# Nanobody mutations at the interface with a plasmid stabilization system protein

The target was the plasmid stabilization system protein from Alphaproteobacteria.

Target sequence: MAFRLTPQAEMDIEEIASFIAVDSPSAAAGWYEKMLRRCRRLGEMPGLGVSRPEVRGGLRSLAAGNSLILYRQAADGAAEIVRVVHGARKWQDLLDG

Starting nanobody, numbered sequentially along the chain: QLQLVESGGGLVQAGGSLRLSCTASGFTATMGWFRQGPGKEREFVASISRTGGTTYYADSVKGRFTISRDNAKNTLYLQMNSLKSEDTAVYYCAALRFRSGRREPRPSDVIYWGKGTRVTVSS

Here is the predicted structure of the unmutated complex.
């Protein structure tokens, strides 16, 4: 199965990678490639994460290092990555926008 | 530490075209172009996300300039068509903090600057 990024998830990933790149472009590259591998894994195994009905029906989350991937399985079977949150940020507020 | 090196600047007649390139020494996320004309402050021209899925252009260049990138070569491009005398400037490659979704990128959003390449458009 495939995955795809929403526009907001793409922006989340780029923002985090840019933050890491201030200190280390090579660490940013490693983080970015690892994140894409995690998203591909969710496309192969959509049930890997934890269901989050308390936030939004159909939403799931997967912890990935210091990041949290928020996603859902789309009607076509693909994993749709909705948000990527880094650190201890209050990700629930990010979904309300 | 990241280095950005621009090339492709030069003298061109109004109505002409020019293609700028910028090679990065390592990984970049969002990249963009800024320019500084004579007696002016540095201003935003265009930006592109790492995937190429999100692009943003200053109003003054929309429809004439196209930003693109080749991540396998760590290279950013700016195709400039229908050039005008007011496009005369030093053009700077930039690695940006990705914030353009909220507003047009500013010089304060730049993490790393290139050295600049001069474009002169003659009448």
């Amino acid at each position: 199965m495939a995955f795809r990024l929403t526009p907001q998830a793409e922006m989340d990933i780029e923002e985090i990678a840019s933050f890491i790149a201030v200190d280390s472009p090579s660490a940013a590259a490693g983080w970015y490639e690892k994140m894409l591998r995690r998203c591909r894994r969710l496309g192969e195994m959509p049930g890997l994460g934890v269901s989050r009905p308390e936030v939004r029906g159909g939403l799931r989350s997967l912890a990935a290092g210091n990041s949290l991937i928020l996603y859902r399985q789309a009607a076509d079977g693909a994993a749709e990555i909705v948000r990527v949150v880094h650190g201890a940020r209050k990700w629930q507020d990010l979904l309300d926008g | 530490q990241l280095q950005l090196v621009e090339s492709g600047g030069g003298l061109v007649q109004a109505g002409g075209s020019l293609r700028l390139s910028c090679t990065a020494s390592g990984f970049t996320a969002t990249m963009g172009w800024f320019r500084q004309g004579p007696g002016k402050e540095r201003e935003f021209v265009a930006s592109i996300s790492r995937t190429g899925g999100t692009t943003y252009y200053a109003d003054s260049v929309k429809g004439r300039f196209t930003i693109s990138r080749d991540n396998a070569k760590n290279t950013l491009y700016l195709q400039m068509n229908s050039l005008k005398s007011e496009d005369t400037a030093v053009y700077y490659c930039a690695a940006l903090r990705f914030r353009s979704g909220r507003r047009e990128p500013r010089p304060s959003d730049v993490i790393y600057w290139g050295k600049g390449t001069r474009v002169t458009v003659s009448s």

All structures and binding outcomes described here were computational predictions, not measurements.

## CDR2 and CDR3

What R50Y did, in essence, was reduce predicted binding relative to the starting design, the initial baseline. Binder R50 had made a backbone hydrogen bond to target E14 and lain against target Y32, whereas the variant could not be placed reliably. Losing a positive charge beside an acidic surface may have contributed.

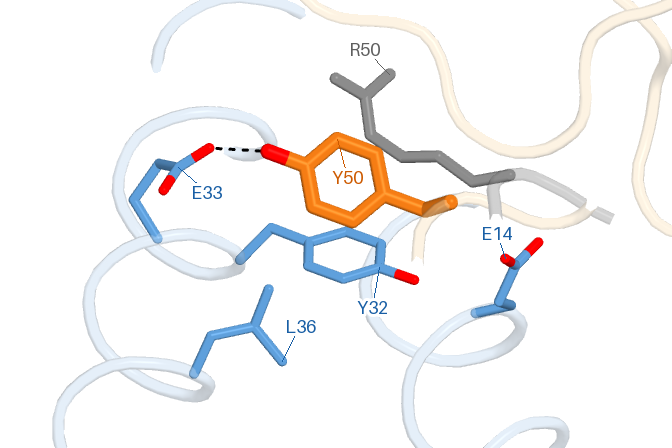
R50Y is shown near target E14, Y32, E33 and L36, with the old side chain gray, the new one orange and target residues blue. Only one of the repeated predictions is pictured each time, with dashes for its possible hydrogen bonds; the discussion ignores those that don't recur across predictions.

The effect of F98N on predicted binding was neutral, and the baseline was kept. The binder's phenylalanine had rested on target M11 and E15, while asparagine met target E14 instead. The new contact may have offset the loss of the ring.

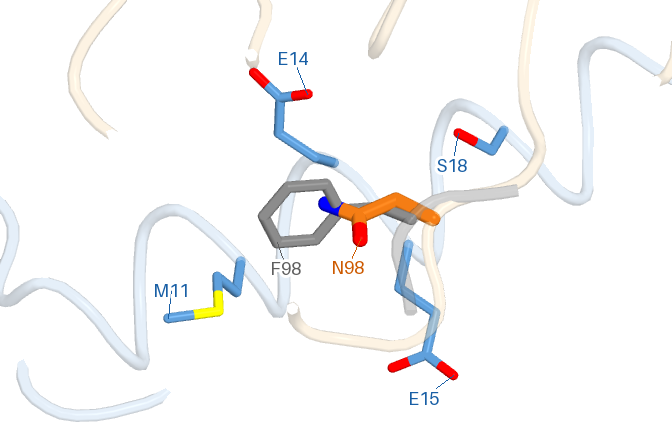
F98N is shown with target M11, E14, E15 and S18.

As for R102Q, the nanobody ended up binding far better in the prediction, and this variant became the baseline. Neither side chain touched the target consistently, so the effect was presumably indirect. Elsewhere, binder S49 gained contact with target E14, binder R97 with target F19, and binder F98 formed a backbone hydrogen bond to target S18. Binder Y112 lost its hydrogen bond to the backbone of target A21.

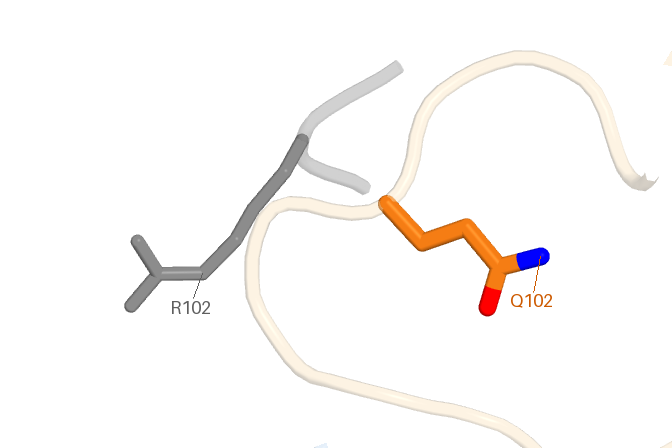
R102Q is shown with no target residue near enough to draw.

With S49K/T51K/F98S, predicted binding came out far weaker than for the baseline, and no dependable complex emerged. Binder S49 and T51 had both hydrogen-bonded to target E10, and binder F98 had covered target M11, E14 and E15. Lysines might complement these glutamates in charge yet be too long to fit, although their effect could not be separated from removal of the ring.

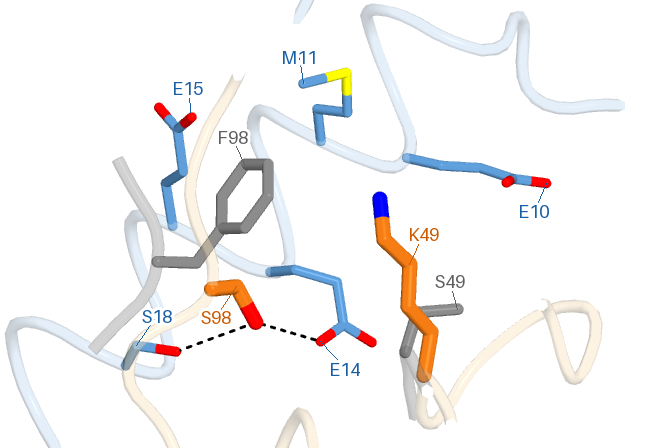
F98S and S49K are shown with target E10, M11, E14, E15 and S18.

## The loops along the target helix from E10 to V22

What T30Y did was boost predicted binding, and it was carried forward. Binder position 30 kept its backbone hydrogen bond to target E14 but exchanged threonine's additional hydrogen bond for packing against that residue. The ring probably offered a broader surface to the aliphatic part of the glutamate. Binder T51 stopped packing against target E10.

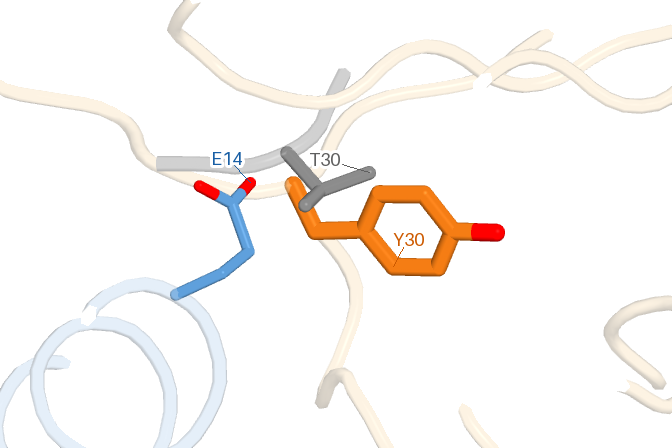
T30Y is shown with target E14.

The effect of S49H on predicted binding was strongly negative, so serine stayed. It had sat against target E14, whereas histidine only grazed target Y32 in a shifted complex. Binder Y30 lost its packing with target E14, binder T51 its hydrogen bond to target E10, and binder R97 its contact with target F19. The rigid imidazole may have been the wrong shape for this site.

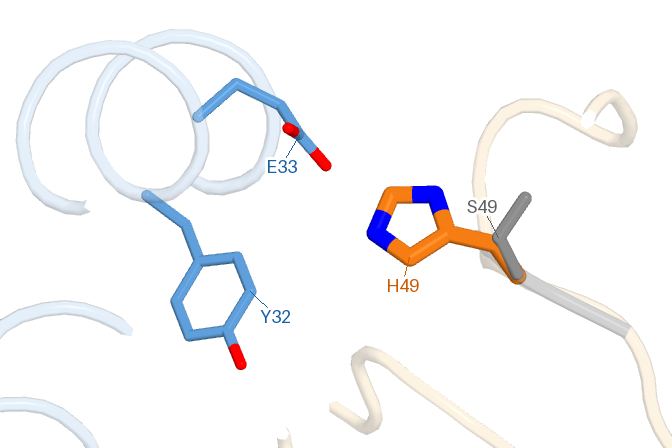
S49H is shown with target Y32 and E33, with the old binder superposed on the new pose.

As for Y30T/S100P/R103D, the nanobody ended up with far worse predicted binding and no reliable placement, and the set was dropped. Binder Y30 had lain against target E14, binder S100 had only brushed target E15, and binder R103 had lacked a steady partner. Reversing T30Y probably cost something, and aspartate might have been repelled by the target's glutamates, but no mutation was isolated.

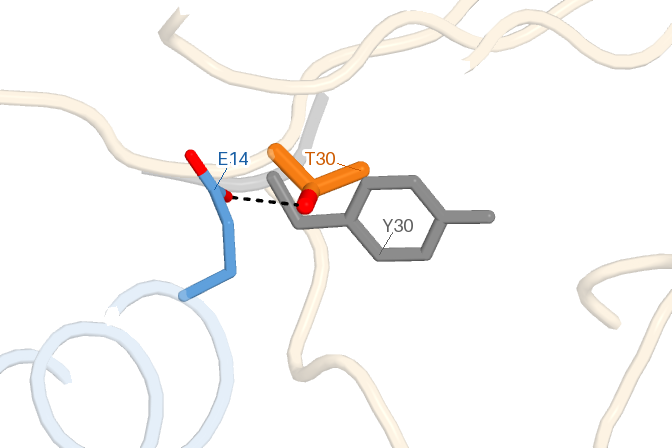
Y30T is shown with target E14.

With I111L, modelled binding came out far weaker than for the baseline, which was retained. Isoleucine had contacted target V22, and leucine reached both S18 and V22, while binder A29 lost contact with target A17. These modest changes did not explain so large a penalty.

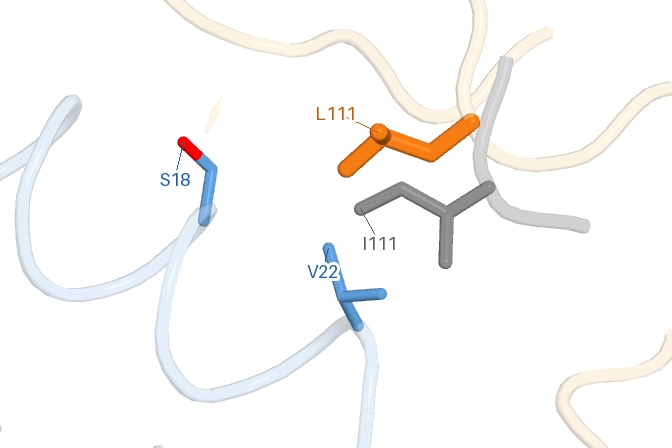
I111L is shown with target S18 and V22.

What Y30L did was sharply reduce predicted binding, so tyrosine remained. Its packing and backbone hydrogen bond with target E14 gave way to glancing contacts with target E14 and S18. Binder A29 also lost contact with target A17 and S18, and binder S49 with target E14. Hydrophobicity alone was apparently not enough to seat this part of CDR1.

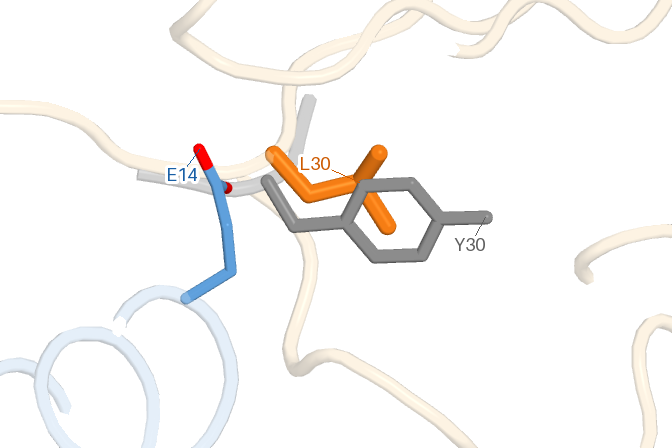
Y30L is shown beside target E14.

The effect of T51D on computed binding was strongly negative, and it was discarded. Binder T51 had hydrogen-bonded to target E10, but the variant had no well-defined binding mode. Aspartate probably put one carboxylate beside another while removing a hydrogen bond donor.

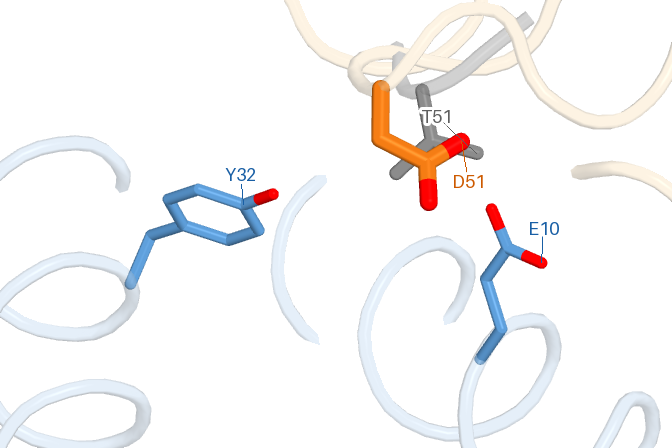
T51D is shown with target E10 and Y32.

As for R50W/S100P/R103P, the nanobody ended up binding far worse in the model, and the baseline stood. No trustworthy complex remained to compare with the contacts of binder R50 with target E14 and Y32. Binder S100 and R103 had made little or no contact. The result echoed R50Y, although the two prolines could also have distorted CDR3.

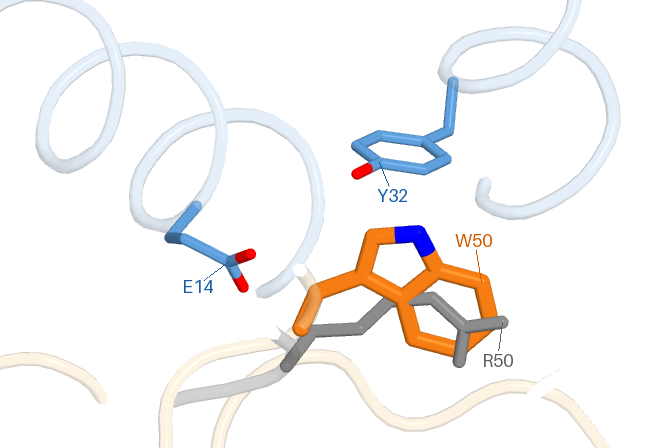
R50W is shown with target E14 and Y32.

With S49I/L96I/S100P, predicted binding came out stronger than for the baseline, and all three mutations were carried forward. Binder I49 met target E14 as serine had, and binder I96, like leucine, only skimmed target S18. Binder P100 settled against target E15, which serine had merely brushed. Binder T51 switched its hydrogen bond from target E10 to Y32. Added nonpolar surface or a stiffer CDR3 may have helped, but no single mutation could be credited.

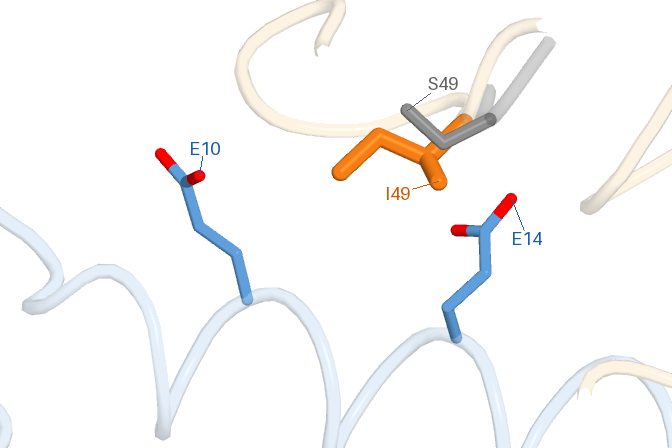
S49I is shown with target E10 and E14.

## The surface around target M11, E14 and Y32

What F98M did was reduce predicted binding, and it was not kept. Methionine preserved the contacts with target M11, E14 and E15 and the backbone hydrogen bond to target S18. Binder I49 and I111 gained contacts with target E10 and A21, respectively, but binder F27 lost target A17, and the hydrogen bond of binder T51 returned from target Y32 to E10. A flexible chain may have seated the loop less precisely than the ring.

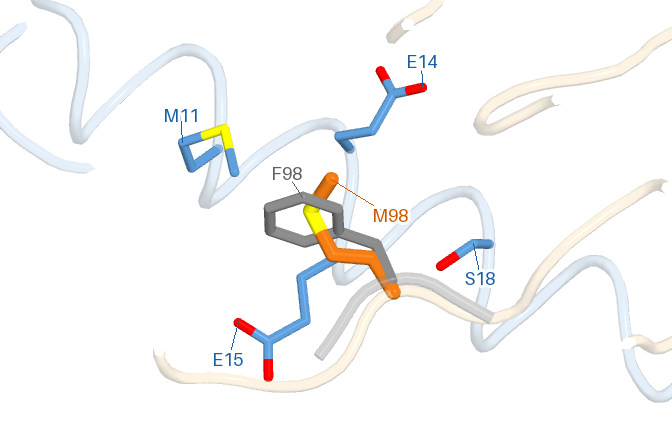
F98M is shown with target M11, E14, E15 and S18.

The effect of R50F on predicted binding was strongly negative, so arginine was retained. Binder R50 had engaged target E14 and Y32, whereas the variant could not be positioned with confidence. Together with R50Y, this suggested that an aromatic ring could not replace arginine's charge or flexible reach.

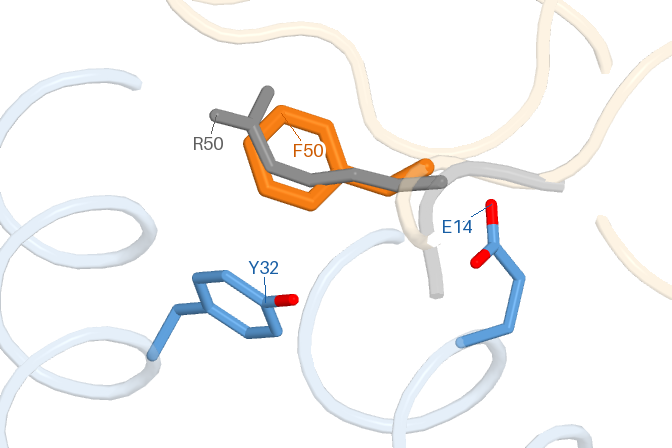
R50F is shown with target E14 and Y32.

As for T54N, the nanobody ended up with far worse computed binding, and the baseline was unchanged. A faint contact with target E10 was replaced by a faint one with target M11. The contacts offered no explanation for the loss.

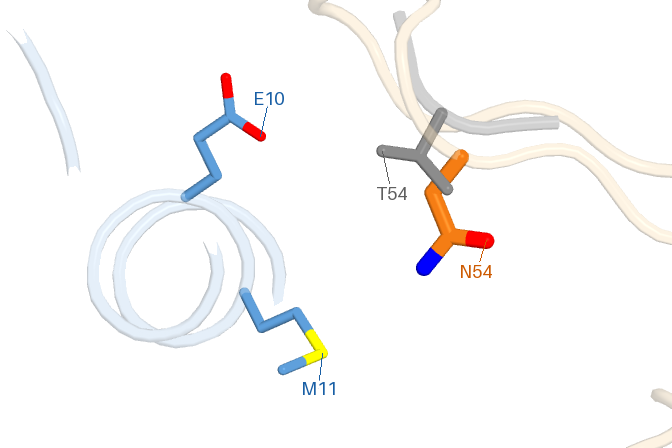
T54N is shown with target E10 and M11.

## Contacts around target S18

With I96N, predicted binding came out far weaker than for the baseline, so isoleucine stayed. It had only grazed target S18, and asparagine grazed S18 and A21. Binder T54 gained a hydrogen bond to target E10, but binder A29, R97 and F98 lost contact with target A17, F19 and E15, respectively. A nonpolar side chain here may have supported the surrounding loops.

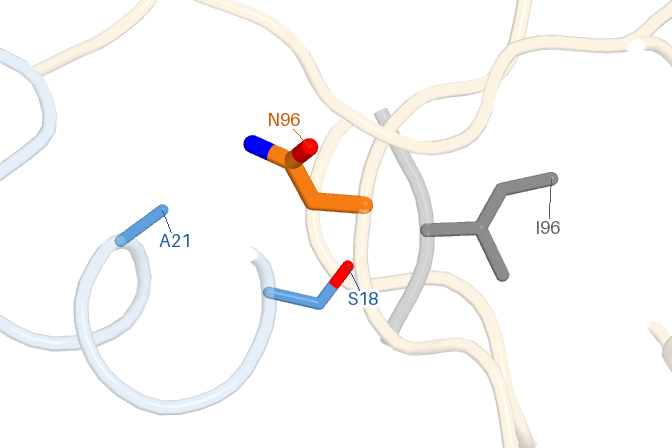
I96N is shown with target S18 and A21.

What F98W did was greatly reduce modelled binding, and it was set aside. Tryptophan kept phenylalanine's contacts with target M11, E14, E15 and S18. As with methionine, binder I49 gained contact with target E10, and binder T51 moved its hydrogen bond from target Y32 to E10. The larger ring may have nudged the interface, although the contacts did not account for the size of the effect.

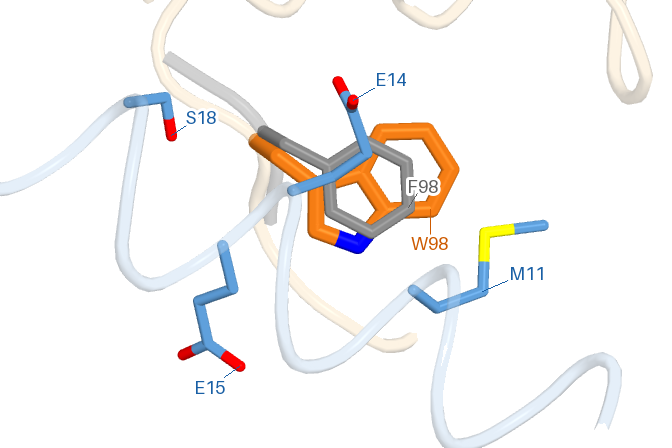
F98W is shown with target M11, E14, E15 and S18.

The effect of R97S on predicted binding was strongly negative, and it was not adopted. Binder R97 had lain against target F19, whereas serine scarcely reached target S18. Binder T51 also lost its hydrogen bond to target Y32. Arginine's long chain and cationic tip probably suited the aromatic ring, which serine was too short to cover.

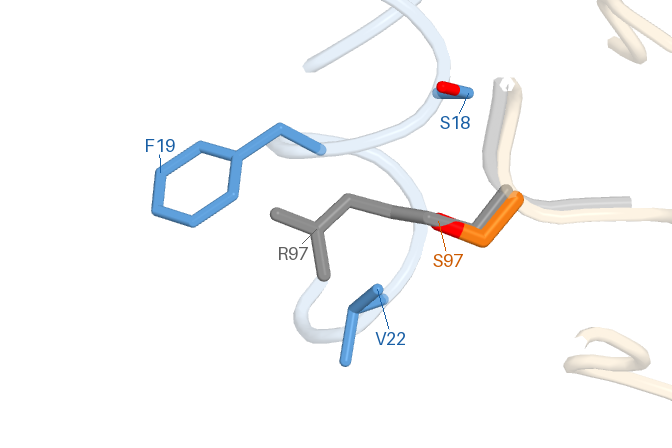
R97S is shown with target S18, F19 and V22.

As for Y30N/T54S/Y112L, the nanobody ended up binding far worse in the prediction, with no reliable complex, and the variant was dropped. Binder Y30 and Y112 had rested on target E14 and P25, respectively, while binder T54 had brushed target E10. Removing two rings plausibly weakened packing, but the individual contributions were unresolved.

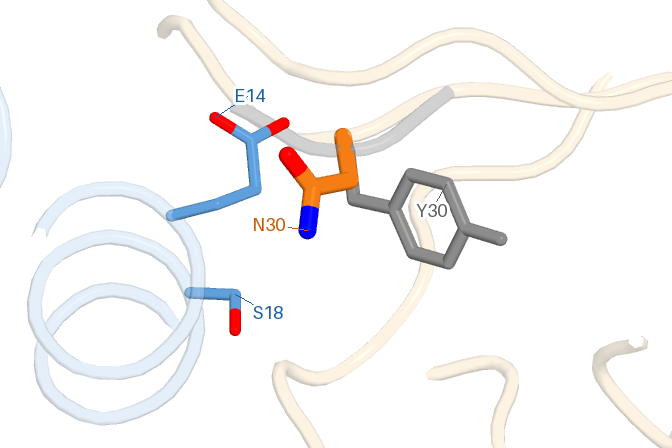
Y30N is shown with target E14 and S18, with the variant superposed on the earlier design's pose.

## The interface as a whole

The best design overall carried T30Y/S49I/L96I/S100P/R102Q. It was predicted to bind far better than the starting nanobody, with a confidently modelled interface.

Final sequence: QLQLVESGGGLVQAGGSLRLSCTASGFTAYMGWFRQGPGKEREFVASIIRTGGTTYYADSVKGRFTISRDNAKNTLYLQMNSLKSEDTAVYYCAAIRFRPGQREPRPSDVIYWGKGTRVTVSS

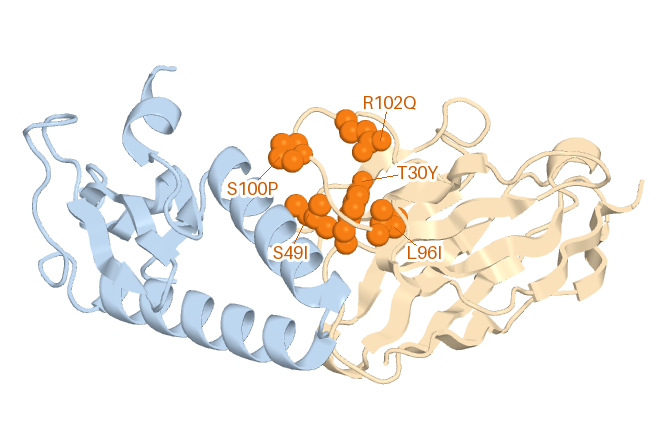
The whole final complex is shown with the target pale blue, the binder pale orange and side chains that differ from the start as orange spheres.

The predictions favored a binder that covered the target's helical face, centered on E14. On the binder, this meant tyrosine at position 30, serine or isoleucine at 49, arginine at 50, and threonine at 51 as an uncharged hydrogen bond partner for target Y32 or E10. In CDR3, they favored arginine at 97 against target F19, phenylalanine at 98 across target M11, E14 and E15, and isoleucine at 111 on target V22, although asparagine had matched phenylalanine at 98 in the starting design. Binder F27, A29, P100 and Y112 completed the contact surface. Positions with little direct contact also mattered, with preferences for threonine at 54, an aliphatic residue at 96 and glutamine over arginine at 102.

The predictions disfavored aromatic residues at binder position 50, histidine at 49, aspartate at 51 beside target E10, serine at 97, and methionine or tryptophan at 98. Leucine was a poor substitute at both 30 and 111, suggesting that side-chain shape counted for more there than hydrophobicity alone.